Client: The target is a bacterial BON domain-containing protein: MFNGHRPDHPLNHPPVYQIRVRGHLDRQWADWFEVSSITLEEDGNTLLTGAVVDQAALYGILKKIRDLGMPLLSINIVDRDS

The starting nanobody is: EVQLVESGGRLVRTGGSLRLSCAASGRLSSGQVVGWFRQAPGKEREVVAAILLSGGLTWHADFVKGRFTISRDNAKNTVYLQMNSLKPEDTAVYYCAASTSDRRRPIWVYWGQGTQVTVSS

Co-folded model of the target and the binder:
Amino acid sequence: MFNGHRPDHPLNHPPVYQIRVRGHLDRQWADWFEVSSITLEEDGNTLLTGAVVDQAALYGILKKIRDLGMPLLSINIVDRDS
Amino acid sequence: EVQLVESGGRLVRTGGSLRLSCAASGRLSSGQVVGWFRQAPGKEREVVAAILLSGGLTWHADFVKGRFTISRDNAKNTVYLQMNSLKPEDTAVYYCAASTSDRRRPIWVYWGQGTQVTVSS
């Protein structure tokens, strides 16, 4: 916050998160997870992508991943050049 | 509300096949998830596979990919785990579990008593 950067977080649309898990999850699970899309990567990992309106929504997705026993590999925000 | 009874566990040789059944004695709704778990001696219980009853969408843990398949029979209110190419490391008690239809609760609310699978060398 104190590095001269503007701490401006109110966007016109929520940030997009990419959440990577180990294992194959069919793309039709997207509605269950409340994410925009699910992509199977060549290495056998699954990428969940979605706009997340607040942290409660993010933790809701993560809780489902944990409860299904899916190893969480990474969480990244994709908000620069969309 | 829902009781789950697993069956089909037995002794099999390495490389063999086995099908486990999970019969529900209560109504399972389309919004629910049913899963298979296993617990080997001295290890933590782990998710093997899951199925979303609406649409029959499935998920399988990486360590069983290509060997195990979860499926269901809508008419019999039963979920199956087909296990192929069995290895001694698959030896465990296998449990069936199910969610409620309330998406705010923890997923795995209902649990069966387990069925033993033993894979001999």

Consultant: Every structure and binding outcome here is a prediction, with no affinity measurement behind it.

Client: Numbering straight along each chain, the first round makes R103→F and P106→R in the nanobody's CDR3. What happens?

Consultant: Predicted binding is reduced. R103 lies against target W32, hydrogen-bonds to the backbone of D31 and W32, and forms a salt bridge with E34, while P106 only grazes the target. Phenylalanine cannot supply those polar bonds, a plausible cost, but the variant has no reliable placement and either substitution could be responsible.

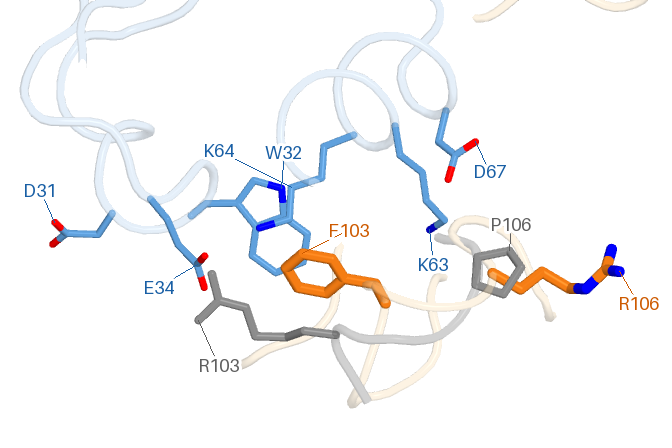
R103→F and P106→R are overlaid on the earlier pose near target W32, E34 and D67, with old side chains gray, new ones orange and target residues blue. Throughout, dashed lines are the polar contacts of just the one model drawn; the discussion ignores those that don't recur across predictions.

Client: What about L57→P in CDR2?

Consultant: Predicted binding is improved, and this becomes the current lead. Both side chains rest against target Q28 and W29, so the contacts don't explain the gain. Proline may favor a useful loop shape.

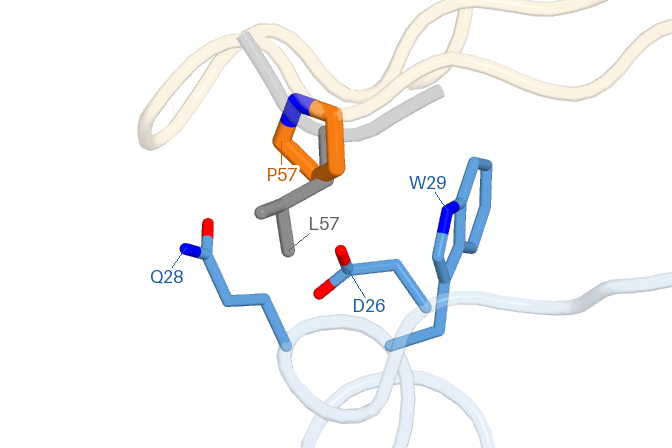
L57→P is shown beside target D26, Q28 and W29.

Client: And I51→W in CDR2 with W108→R in CDR3?

Consultant: That pair sharply reduces predicted binding. I51 only brushes target W29, whereas W108 sits against target D67 and L68 and hydrogen-bonds to the D67 backbone. The variant's pose is uncertain, but arginine probably suits that leucine poorly, and extra bulk at 51 could disturb the nanobody itself.

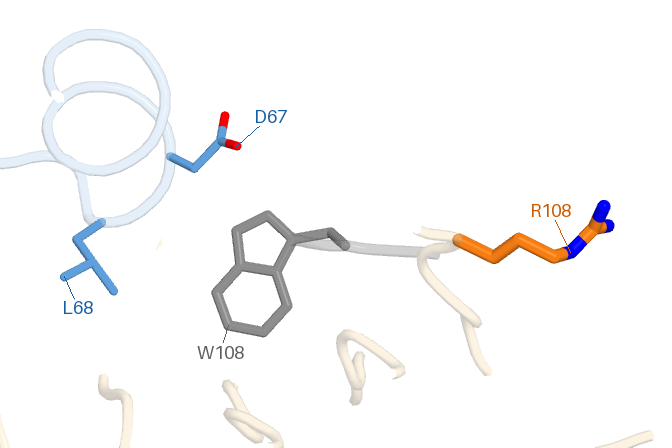
W108→R is overlaid on the earlier pose beside target D67 and L68.

Client: Suppose L52→V in CDR2 comes with I107→K and W108→K in CDR3.

Consultant: Predicted binding is greatly reduced. In the current lead, L52 contacts target W29 and W32, I107 meets target W32, K64 and D67, and W108 covers target L68. Shortening one hydrophobic side chain and making two others charged likely weakens this packing, though no dependable pose shows how.

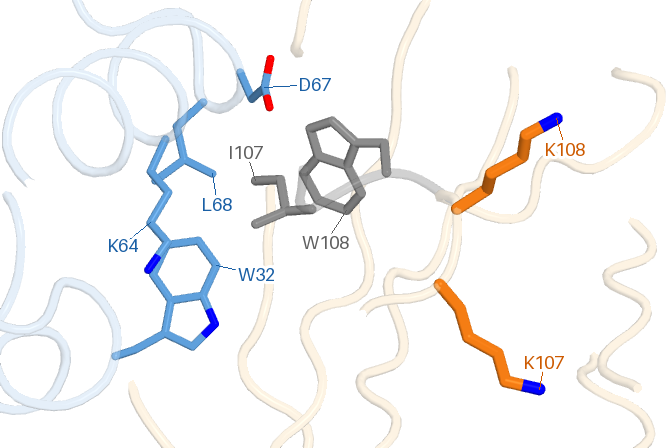
I107→K and W108→K are overlaid on the earlier pose near target W32, K64, D67 and L68.

Client: How do R104→Y and P106→V fare in CDR3?

Consultant: They leave predicted binding essentially unchanged, so neither is kept. R104 has no stable contact, and tyrosine only skims target G60 and K64. V106 engages more than proline, meeting target W32 and D67 with a backbone hydrogen bond to the latter. However, binder I107 loses its contact with D67, which may cancel the benefit.

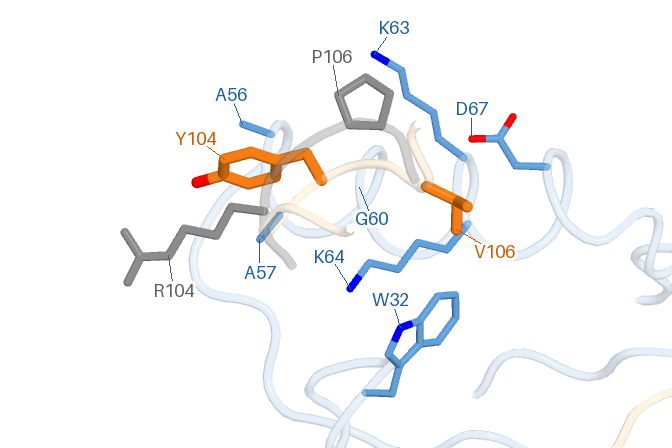
P106→V and R104→Y appear with target W32, G60, K64 and D67.

Client: What comes of V33→I in CDR1 with P106→I?

Consultant: Predicted binding is improved, and both join the current lead. Position 33 still touches target W29 and W32. I106 nestles against target W32, D67 and L68 and makes a backbone hydrogen bond to D67, which binder I107 stops touching. In CDR2, T58 gains hydrogen bonds to target D26. Fuller hydrophobic packing is a reasonable explanation, but the credit can't be divided.

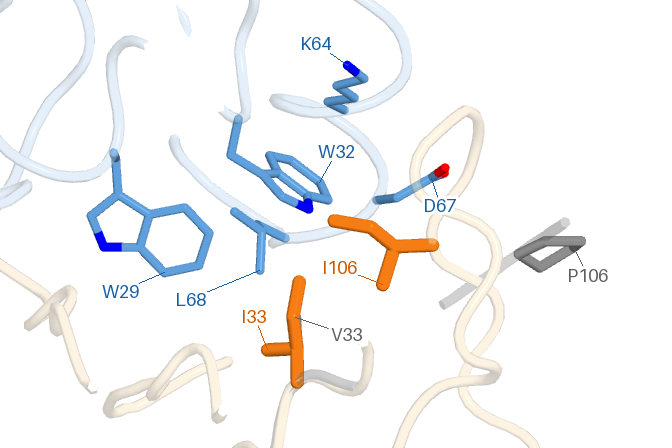
P106→I and V33→I are shown near target W29, W32, D67 and L68, with the old binder overlaid on the new pose.

Client: This round spans all three CDRs: I33→P, P57→K and R105→S.

Consultant: Predicted binding is strongly reduced. P33 still reaches both target tryptophans, but K57 loses target W29, and S105 gives up arginine's salt bridge to target D67. Binder T58 also loses its bonds to target D26. New contacts elsewhere apparently fail to compensate, and no single substitution can be blamed.

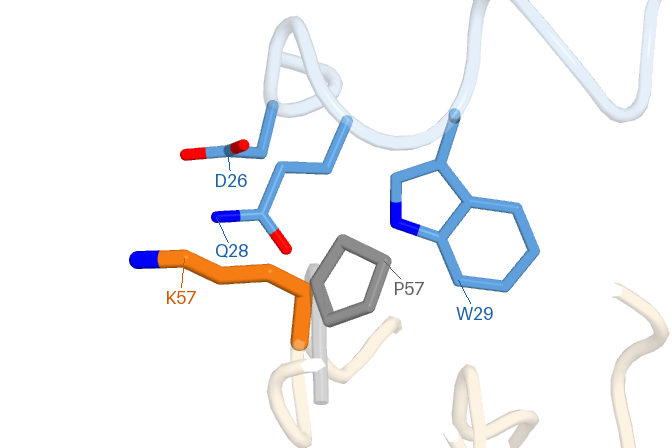
P57→K is shown with target D26, Q28 and W29.

Client: What about I51→E and T58→A in CDR2, plus R103→Y?

Consultant: The result is a large reduction in predicted binding. Alanine lacks the hydroxyl that T58 offers target D26, tyrosine cannot replace R103's salt bridge to target E34, and glutamate puts a charge at a probably inward-facing position. Without a trustworthy pose, all three remain suspects.

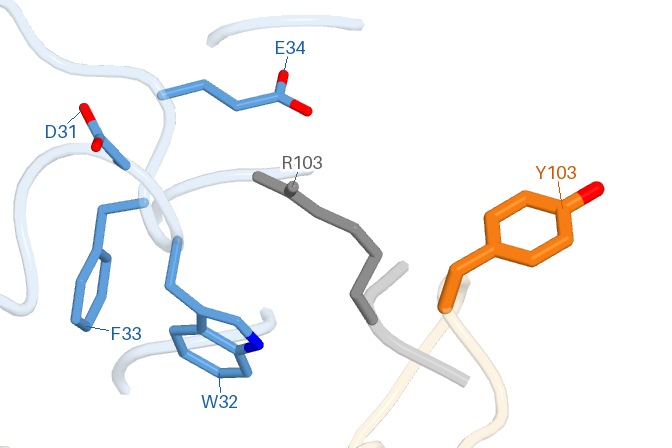
R103→Y appears beside target D31, W32, F33 and E34.

Client: And S99→D with R104→Y, both in CDR3?

Consultant: Predicted binding is much reduced. S99 has no lasting target contact and R104 just grazes target K64, so the old contacts explain little, and the variant cannot be placed reliably. Since Y104 is tolerated alongside V106, aspartate at the loop's base may be the problem.

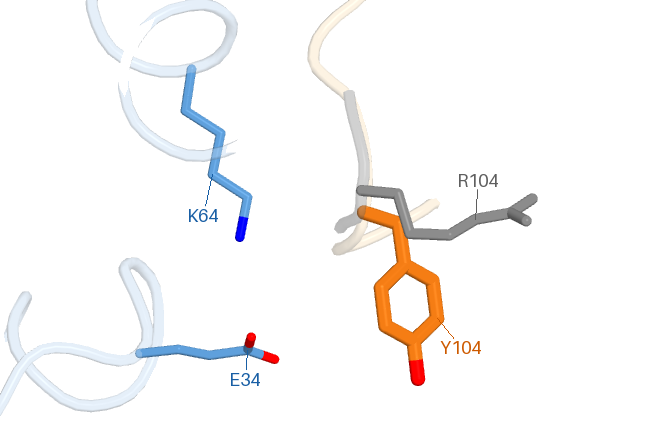
R104→Y is drawn with target E34 and K64.

Client: What do T100→N, R105→N and I107→K do in that loop?

Consultant: Together they improve predicted binding and are carried forward. Positions 100 and 107 make no steady contact before or after. R105 pairs with target D67 but also sits near the positive R66; N105 instead hydrogen-bonds to target K63. Binder I106 adds contact with target K64, and framework V47 with target G69. Relief of charge repulsion may contribute, though this round doesn't isolate it.

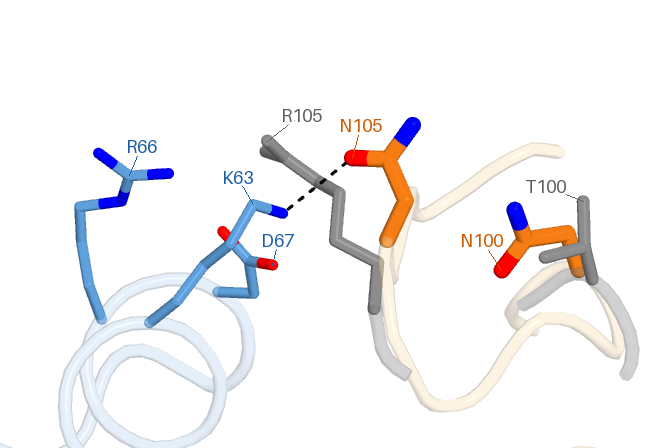
R105→N and T100→N are shown with target K63, R66 and D67.

Client: How about P57→A with I106→E?

Consultant: Predicted binding is severely reduced. A57 keeps proline's contacts with target Q28 and W29. E106 retains only target W32, losing K64, D67, L68 and the backbone hydrogen bond. That points toward the glutamate, whose charge should be unwelcome between hydrophobic side chains and an aspartate, although alanine may share the blame.

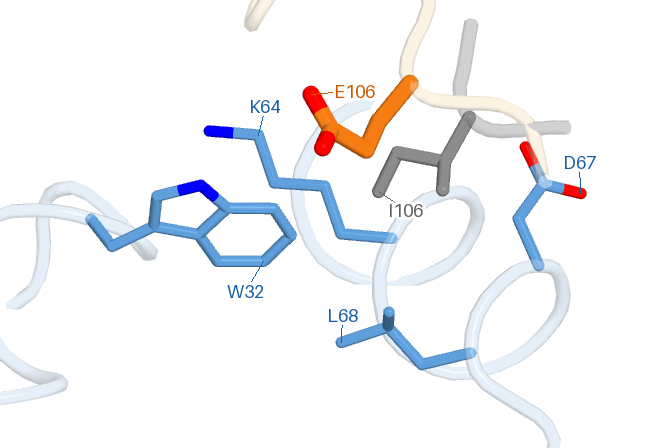
I106→E appears among target W32, K64, D67 and L68.

Client: And P57→G with N105→S?

Consultant: Predicted binding stays about the same, and the current lead stands. Glycine exchanges proline's packing for a backbone hydrogen bond to target W29, while serine touches target K63 without asparagine's hydrogen bond. These trades may be minor or may offset each other.

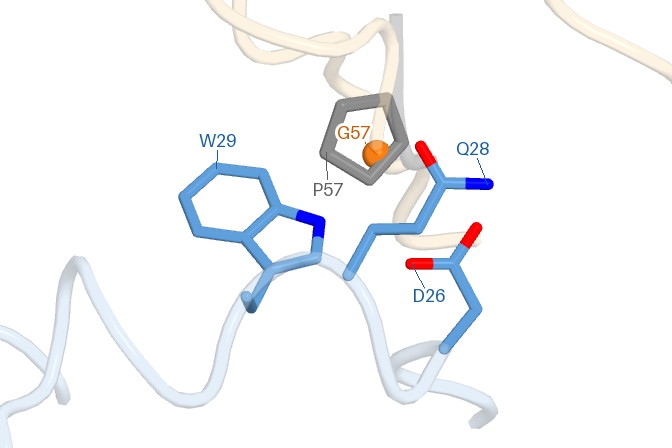
P57→G is drawn beside target D26, Q28 and W29.

Client: What does P57→N do alone?

Consultant: It leaves predicted binding effectively unchanged and isn't adopted. Asparagine preserves the contacts with target Q28 and W29 and adds a hydrogen bond to the Q28 backbone, while framework D62 picks up target G44. An extra bond need not bring a gain. Proline, glycine and asparagine all suit turns, so loop shape may matter more here than rigidity.

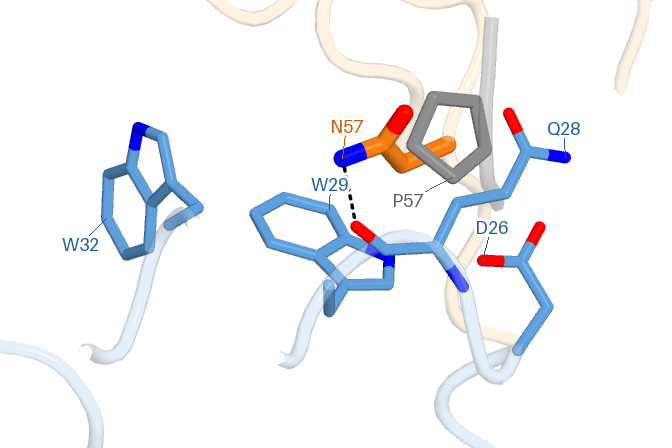
P57→N is shown near target D26, Q28, W29 and W32.

Client: Back in CDR3, what about S101→G with R104→Y?

Consultant: Predicted binding is improved, making this the current lead. Position 101 has no stable contact either way. Where R104 merely brushes target K63, Y104 lies against target E34 and K64, hydrogen-bonds to E34 and makes a backbone hydrogen bond to K63. The earlier variants carrying this tyrosine show no gain, so its value seems to depend on the surrounding loop, perhaps including glycine's flexibility.

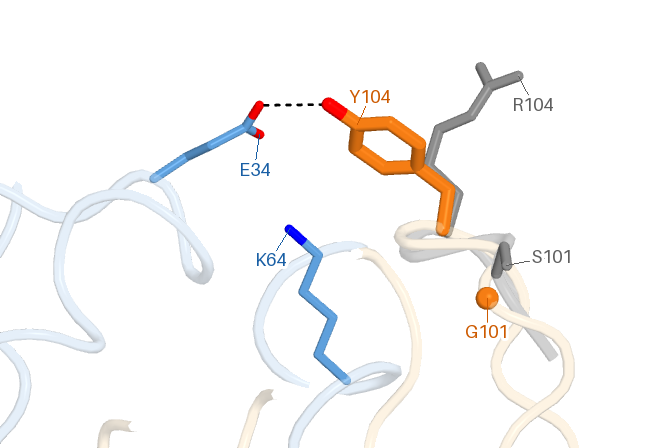
R104→Y and S101→G appear with target E34 and K64.

Client: What happens with I106→W alone?

Consultant: Predicted binding is heavily reduced. Tryptophan still reaches target W32, D67 and L68, but loses K64, and the backbone hydrogen bond moves from D67 to K63. Its neighbors suffer too: R103 loses its bond to the target W32 backbone, and Y104 lets go of target E34. The large ring probably pushes the loop out of position.

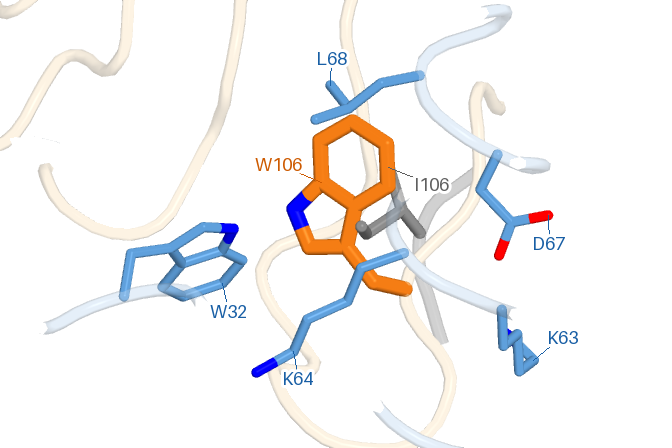
I106→W is shown among target W32, K63, K64, D67 and L68.

Client: And I106→V?

Consultant: Predicted binding is roughly unchanged, so isoleucine stays. Valine gives up target K64 and L68 but holds W32 and D67, including the backbone hydrogen bond. A compact, branched hydrophobic side chain that preserves this bond appears sufficient.

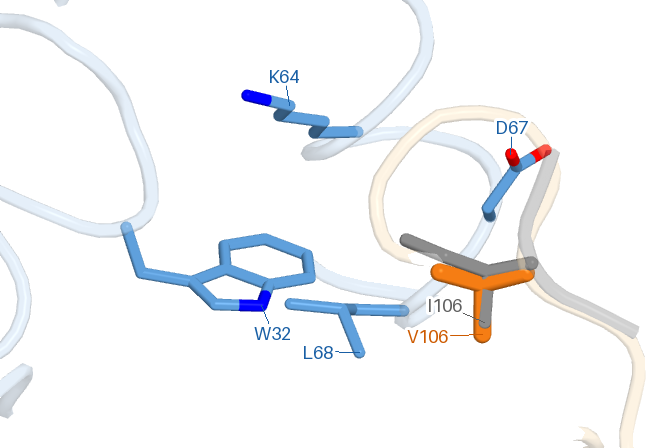
I106→V is drawn with target W32, K64, D67 and L68.

Client: What about I33→V with W108→L?

Consultant: Predicted binding is reduced by a wide margin. I33 contacts target W29, W32 and L68, while W108 rests on L68 and bonds to the target D67 backbone. Leucine's side chain cannot donate that bond. Earlier leads accommodate V33, so losing tryptophan is the likelier cause, but there is no credible pose to confirm it.

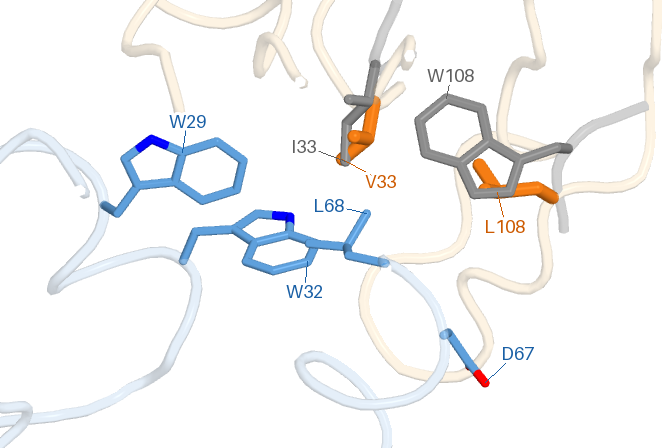
I33→V and W108→L appear beside target W29, W32, D67 and L68.

Client: Which design comes out best overall?

Consultant: The current lead, whose predicted binding is greatly improved over the start, with a confidently modelled interface. It carries V33→I, L57→P, T100→N, S101→G, R104→Y, R105→N, P106→I and I107→K.

Its sequence is: EVQLVESGGRLVRTGGSLRLSCAASGRLSSGQIVGWFRQAPGKEREVVAAILLSGGPTWHADFVKGRFTISRDNAKNTVYLQMNSLKPEDTAVYYCAASNGDRYNIKWVYWGQGTQVTVSS

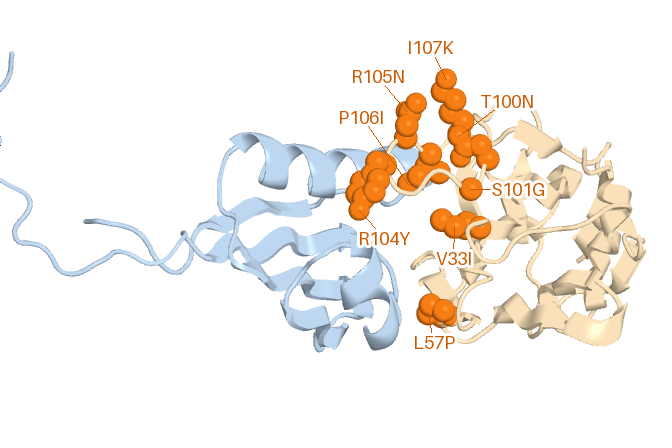
The whole final complex shows the target in pale blue and the binder in pale orange, with side chains that differ from the start as orange spheres.

Client: So what does this target want from a binder?

Consultant: The predictions favor hydrophobic cover for target W29, W32 and L68, supplied by binder I33, L52, I106 and W108. Position 106 does best with isoleucine or valine, and tryptophan at 108 combines packing with a hydrogen bond. Binder W59 covers target H24, L25 and M70, though no round tests it.

Around that core, they favor well-placed polar groups: T58 toward target D26, R103 toward target E34 and the backbone of D31 and W32, Y104 toward E34, and a neutral residue at 105 beside target K63. Position 57 accepts turn-friendly residues.

They disfavor tryptophan at 106 and probably charge there too. Every variant replacing R103 or W108 also has reduced predicted binding, always alongside other substitutions, so keeping both is the cautious choice.